Interviewer: The target is a ParE-like toxin domain-containing protein from the Parcubacteria group.

Target sequence: MISSTTEKFELLFSKLPPHVQKSARRNLFMWMNNPSHPSLLFKKPFAGKPFWSIRITKGYRAIGYLKSDQMFWFWIGNHDDYERFLAKL

Starting minibinder: NPPPTRAELKEMRKDTRKTYREVADEIFAAIAKNFKVKSKAEKAALQAEKDEFLKTHDMLFDAYEKEQLRKAAQ

A model of the two together, with the target as the first chain:
């Protein structure tokens, strides 16, 4: 699997604590090699909508859009912000 | 929780549509860059795909709104 990030993802990523940044890099790499890895919790938050999520840490999530076997990560943040963002999708 | 009112549904639609536009701008800019979209035909095809992504919001929200109004009538 191939993945890329958007400008907004990079901005949100830059504001994360350093240990979360490290976990995000690890989990995005893990997703490219094994999307089904149980620690990722790779899933669609909504049936019928084109968004996917993974777990970064216990308290952090990333959201992407899958096109032609490429993932475009466009959002990352803590769990509370994740729930608020999903409410707008 | 009670179903949203018609006024609340109107505000929810506005807010979610704005979010879909912002997300689409980010995603489709990244797609254009990664696939090196350059020709007029390629740009038009990508714009059509972006337009379909945005229409998906309207379609899904229409279905959601219909269900909420049905619940409110019970």
């Amino acid at each position: 699997m191939i993945s890329s990030t958007t400008e907004k993802f990079e901005l949100l990523f830059s504001k994360l604590p350093p240990h979360v940044q490290k976990s995000a890099r690890r989990n995005l790499f893990m997703w490219m090699n094994n999307p089904s890895h149980p620690s990722l919790l790779f899933k669609k938050p909504f049936a019928g909508k084109p968004f996917w999520s993974i777990r970064i840490t216990k308290g952090y999530r990333a959201i992407g859009y899958l096109k032609s076997d490429q993932m475009f990560w466009f959002w990352i943040g803590n769990h509370d912000d994740y729930e608020r963002f999903l409410a707008k999708l | 929780n009670p179903p949203p009112t018609r006024a609340e549904l109107k505000e929810m639609r506005k807010d979610t549509r704005k979010t879909y536009r912002e997300v689409a701008d980010e995603i489709f800019a990244a797609i254009a860059k990664n696939f090196k979209v350059k020709s007029k035909a390629e740009k038009a095809a990508l714009q059509a795909e972006k337009d379909e992504f945005l229409k998906t919001h309207d379609m899904l929200f229409d279905a959601y709104e219909k269900e909420q109004l049905r619940k409110a009538a019970q």

Designer: All structures and outcomes here are computed, with verdicts resting on predicted interface scores instead of measured affinities.

Interviewer: The first candidate carries T19N, in the binder's first helix. How does it fare?

Designer: It is superior by the score and becomes the parent sequence. Thr19 lies against the target's Phe85 and Lys88, whereas Asn19 hydrogen-bonds to the Lys88 backbone. The binder's Val23 gains contacts, while its Tyr20 loses hold of the target's Leu89. An amide plausibly suits the exposed backbone at this end of the target chain.

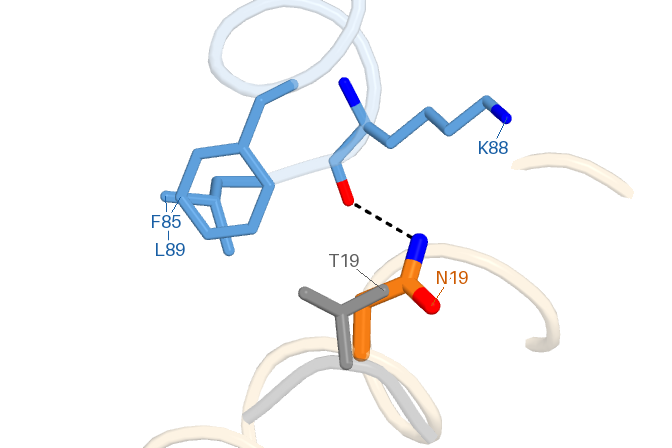
T19N near the target's Phe85, Lys88 and Leu89, with the old side chain gray, the new one orange and target residues blue. Here and below, any dashes link polar atoms that lie close in one sampled model; only those that persist from model to model count as bonds in the text.

Interviewer: What about A30K, further along that helix?

Designer: The modelled interface improves, so the edit stays. Ala30 touches the target's Thr6 and Phe72. Lys30 keeps the Phe72 contact and hydrogen-bonds to the backbone of Thr5, as suits a long, nonpolar stem with a charged tip. The pose also shifts, moving the bond from binder Asn19 to the target's Leu89, so the benefit may not be purely local.

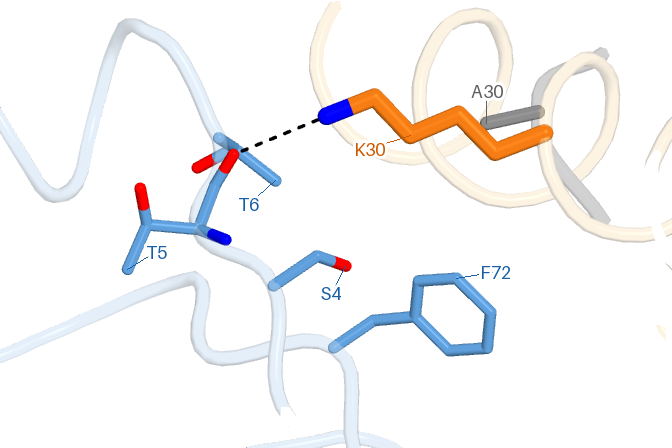
A30K beside the target's Ser4, Thr5, Thr6 and Phe72, with the old binder laid onto the new pose.

Interviewer: And F53W, in the second helix?

Designer: That candidate is inferior by the score and is dropped. Tryptophan meets the same aromatic cluster as phenylalanine, the target's Phe51, Tyr65 and Phe74, but the binder's Lys30 loses its backbone bond. The larger ring may nudge the binder out of place.

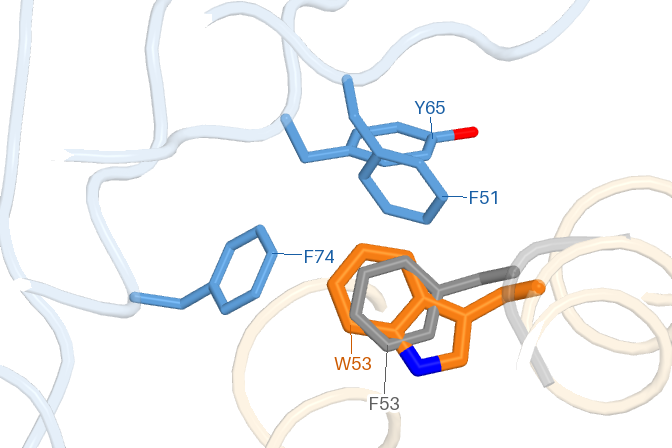
F53W among the target's Phe51, Tyr65 and Phe74.

Interviewer: What does H57F do, one turn further on?

Designer: It improves the modelled interface and joins the parent sequence. Neither histidine nor phenylalanine holds a steady target contact in this comparison, and the binder's Thr16 loses its contact with the target's Ala87. The contacts don't explain the gain.

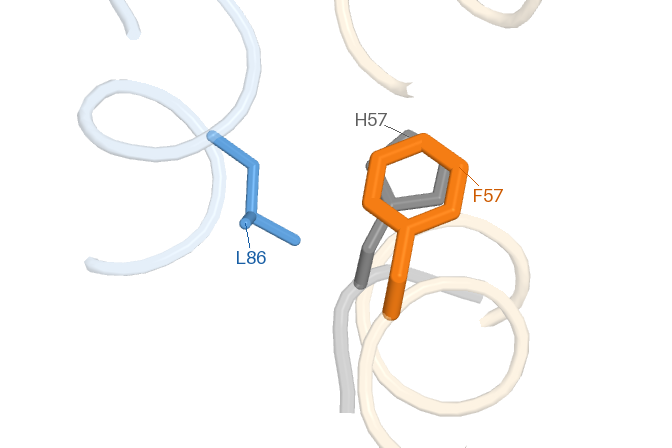
H57F near the target's Leu86.

Interviewer: Back in the first helix, how does E22F compare?

Designer: It is about level by the score, and the parent sequence stands. Glu22 has no steady partner, while Phe22 rests against the target's Glu7. A ring beside a charged side chain probably buries little nonpolar surface.

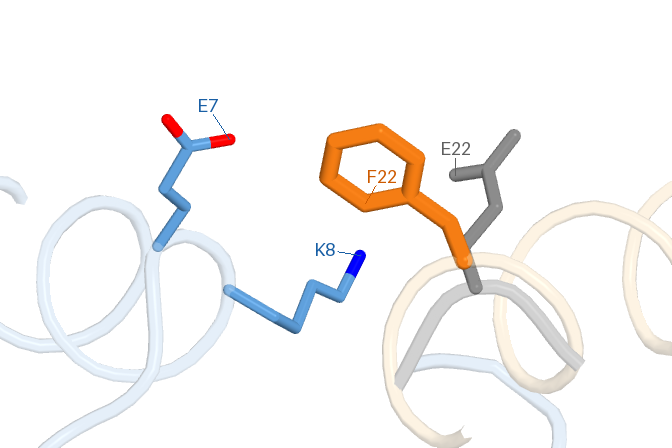
E22F beside the target's Glu7 and Lys8.

Interviewer: What happens with F53W now that the binder has Phe57?

Designer: The modelled interface deteriorates again, so Phe53 stays. The ring's partners are still the target's Phe51, Tyr65 and Phe74. Contacts appear elsewhere, but the binder's Thr56 comes away from Phe51. With either neighbour at position 57, the site seems to prefer the smaller ring.

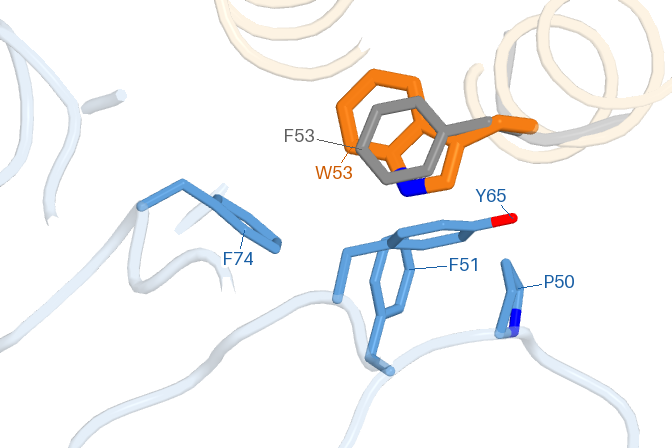
F53W with the target's Pro50, Phe51, Tyr65 and Phe74.

Interviewer: How about Y20K, in the first helix?

Designer: This candidate is superior by the score and takes over as the parent sequence. Tyr20 only leans on the target's Leu89. Lys20 does that too and adds a hydrogen bond to the Ala87 backbone, while the binder's Met12 and Thr16 gain contact with the target's Lys88. A flexible amine may suit the free carbonyls at the end of the target's helix.

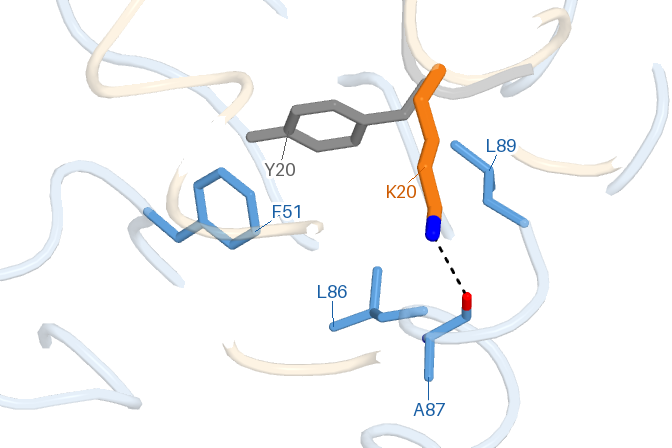
Y20K near the target's Phe51, Leu86, Ala87 and Leu89.

Interviewer: And next door, N19W?

Designer: The modelled interface deteriorates sharply, and Asn19 is retained. Trp19 spreads across the target's Lys8, Phe74 and Leu89 but gives up asparagine's bond to the Leu89 backbone. The binder's Lys20 also loses both its partners. The bulk apparently disrupts a polar grip that extra packing cannot replace.

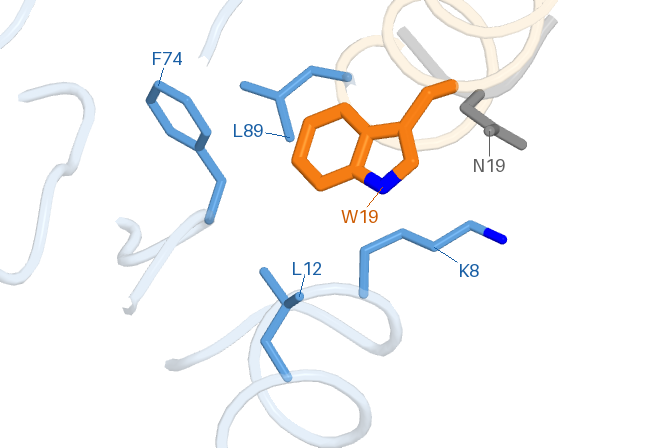
N19W among the target's Lys8, Leu12, Phe74 and Leu89.

Interviewer: What comes of K20R?

Designer: Arginine is inferior by the score, so lysine remains. Both bond to the target's Ala87 backbone and touch its Leu89, which leaves the result unexplained locally. Further off, the binder's Glu52 trades the target's Pro50 for a salt bridge with Lys49, and binder Met59 loses contact with the same loop. Those changes may contribute.

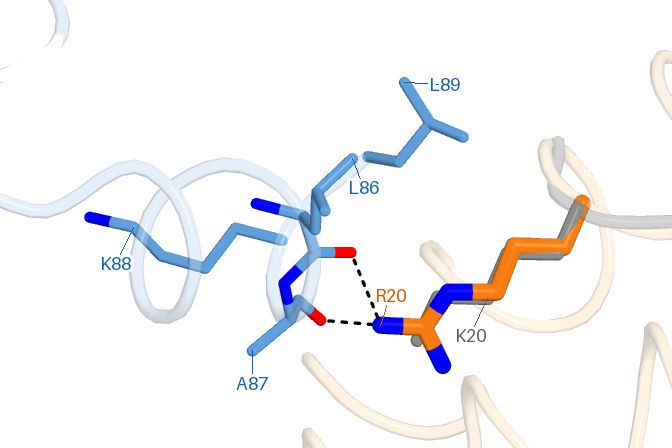
K20R beside the target's Leu86, Ala87, Lys88 and Leu89.

Interviewer: How does F35R fare, at the far end of the first helix?

Designer: It is far inferior by the score and is discarded. Phe35 covers the target's Lys67, Ser68 and Gln70, whereas Arg35 makes just a hydrogen bond to Ser68. The binder's Ile31 also loses touch with Lys67. Lost packing is a likely cause, perhaps compounded by a positive charge near that lysine.

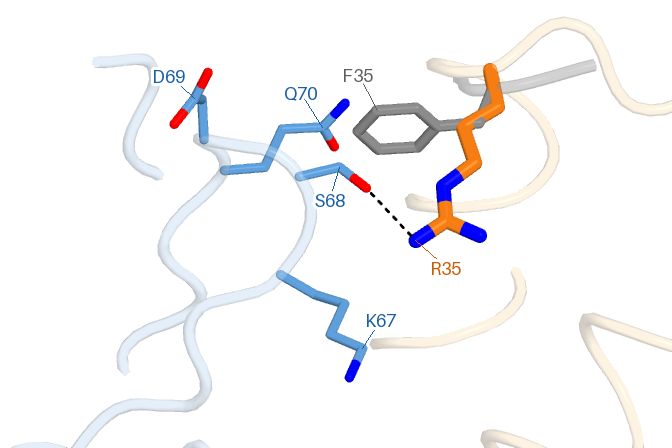
F35R by the target's Lys67, Ser68, Asp69 and Gln70.

Interviewer: What about K30W?

Designer: The modelled interface deteriorates greatly, and Lys30 stays. The variant has no reliably predicted placement, so its contacts can't be described. Lysine reaches past the target's Phe72 to the Thr5 backbone, and a broad, rigid ring may not fit a site that accepts alanine or lysine.

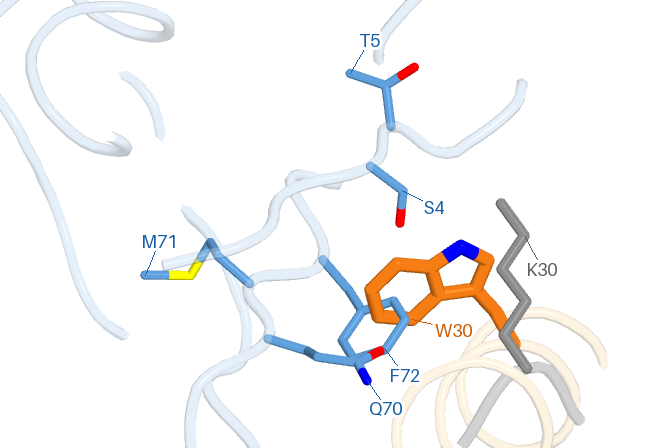
K30W laid onto the earlier design's pose, near the target's Ser4, Thr5, Gln70, Met71 and Phe72.

Interviewer: And T16S, earlier in that helix?

Designer: The score is essentially unchanged, and the parent sequence keeps threonine. Both residues touch the target's Lys88, and the backbone hydrogen bond moves from its Leu89 to its Ala87. Either small hydroxyl side chain seems adequate here.

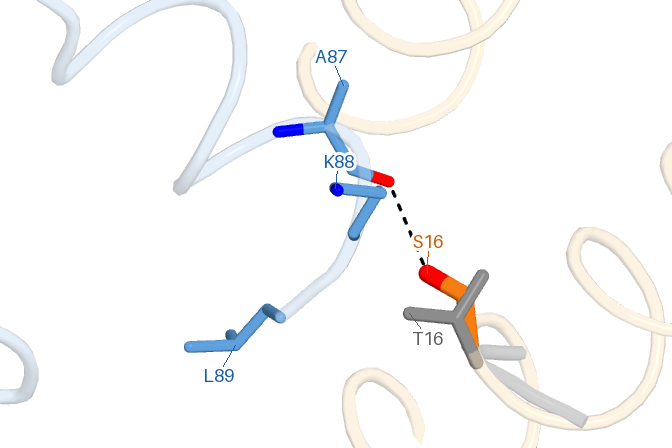
T16S beside the target's Ala87, Lys88 and Leu89.

Interviewer: In the second helix, what does F53Y do?

Designer: It is much inferior by the score and is set aside. The prediction cannot place this binder with confidence. Phe53 nestles among the target's Phe51, Tyr65 and Phe74, where an added hydroxyl might lack room or a partner. Together with tryptophan, this suggests a snug site that favors a plain nonpolar ring.

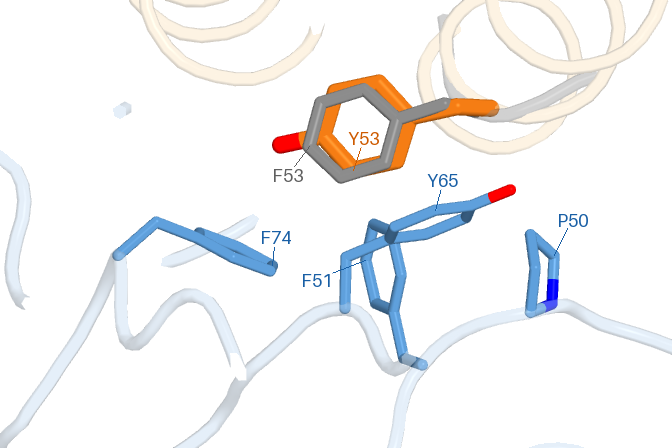
F53Y laid onto the earlier design's pose, with the target's Pro50, Phe51, Tyr65 and Phe74.

Interviewer: How does F28L, in the first helix, compare?

Designer: The modelled interface deteriorates, so Phe28 is kept. Its ring touches the target's Tyr65, while leucine finds no steady partner, and the binder's Lys30 loses its backbone bond. Leucine may be too short to reach Tyr65 and help seat the helix.

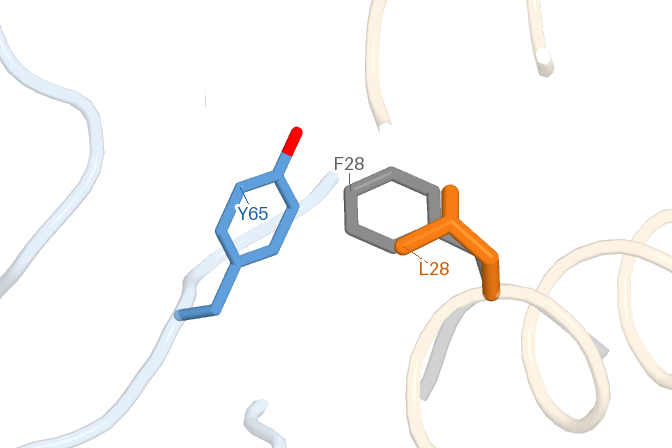
F28L near the target's Tyr65.

Interviewer: And L60I, in the second helix?

Designer: By the score it is inferior, and leucine stays. Both contact the target's Phe46 and Leu86, but isoleucine exchanges Ala87 for Phe51. The binder's Lys20 also loses its hold on the target's Ala87 and Leu89. Branching closer to the backbone may alter how the binder sits against the target's last helix.

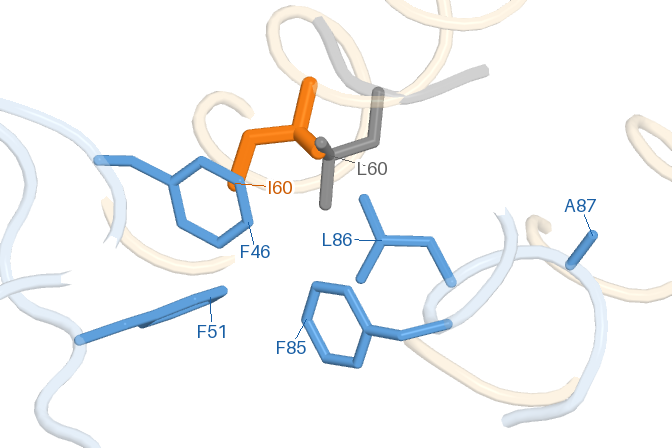
L60I among the target's Phe46, Phe51, Phe85, Leu86 and Ala87.

Interviewer: What about the opposite exchange in the first helix, I27L?

Designer: That candidate is also inferior by the score and is not carried forward. Either side chain touches the target's Thr6, Tyr65, Phe72 and Phe74. However, the binder's Asn19 loses its backbone bond, and its Lys20 switches from the target's Ala87 to Phe85. A change of shape in this central patch may be felt along the helix.

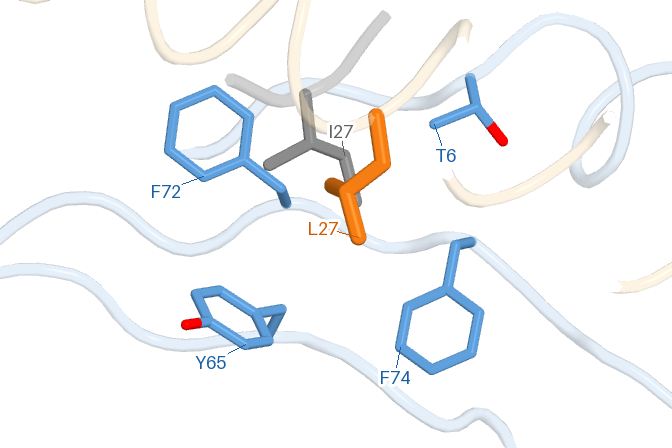
I27L against the target's Thr6, Tyr65, Phe72 and Phe74.

Interviewer: How does F35D turn out?

Designer: The modelled interface deteriorates, though less than with arginine, and Phe35 remains. Asp35 hydrogen-bonds to the target's Gln70 but gives up the ring's packing across Lys67, Ser68 and Gln70. Since both charges do worse, that coverage probably matters more than a hydrogen bond.

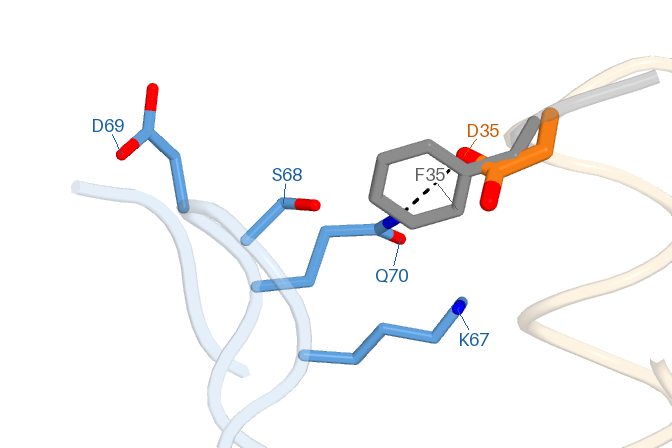
F35D by the target's Lys67, Ser68, Asp69 and Gln70.

Interviewer: And K71E, near the binder's C-terminus?

Designer: It is far inferior by the score, so the parent sequence is unchanged. Lys71 lies near the target's Arg84, a like charge, yet Glu71 forms no salt bridge or other steady contact. The pose shifts, with binder Asn19 leaving the target's Leu89 and binder Thr16 leaving its Lys88. Those losses may account for the result, though why the pose moves is unclear.

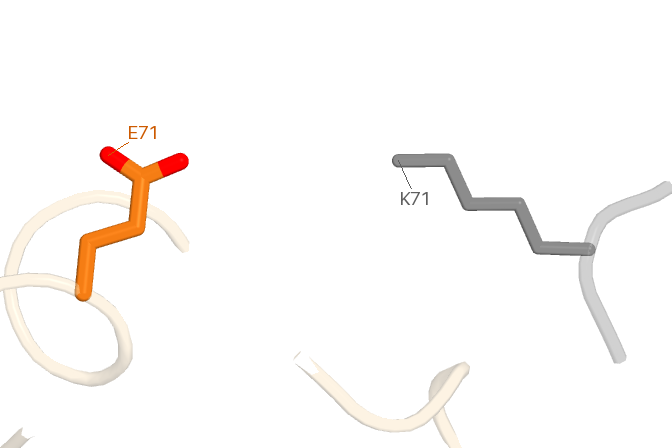
K71E with the old binder laid onto the new pose and no target residue close enough to draw.

Interviewer: Which design is best overall?

Designer: The one carrying T19N+A30K+H57F+Y20K. It is far superior to the start by the score, and its interface is confidently predicted.

Final sequence: NPPPTRAELKEMRKDTRKNKREVADEIFAKIAKNFKVKSKAEKAALQAEKDEFLKTFDMLFDAYEKEQLRKAAQ

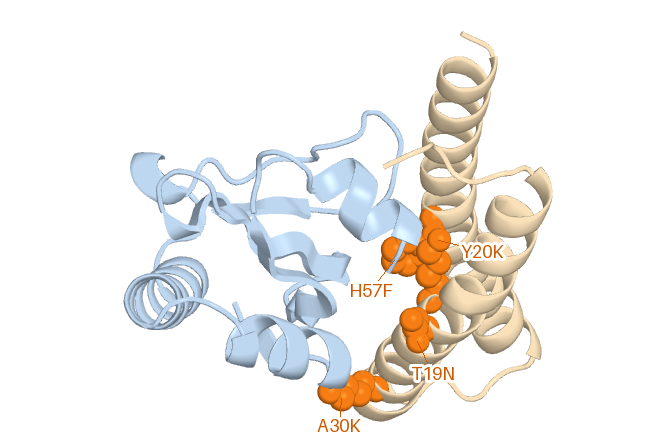
The final complex, with the target pale blue, the binder pale orange and the side chains that differ from the start as orange spheres.

Interviewer: So what does this target want from a binder?

Designer: The predictions favor a closely fitted nonpolar centre. The binder's Ile27, Phe28, Ile31 and Phe53 cover the target's aromatic patch of Phe51, Tyr65, Phe72 and Phe74. In the final model, binder Phe57 also packs against the target's Phe51, Phe74, Leu86 and Leu89, with binder Leu60 against Phe46, Leu86 and Ala87. Binder position 35 does best with a ring over the target's stretch from Lys67 to Gln70.

Around that centre, they favor polar side chains that reach the target's backbone. On the binder, that means threonine or serine at 16, asparagine at 19 and lysine at 20 for the target's C-terminus, plus lysine at 30 for its Thr5.

They disfavor tryptophan at binder positions 19, 30 and 53, tyrosine at 53, arginine at 20, a charge at 35 and glutamate at 71. Even modest exchanges at 27, 28 and 60 do worse, so the modelled interface seems to need the right shape as well as the right chemistry.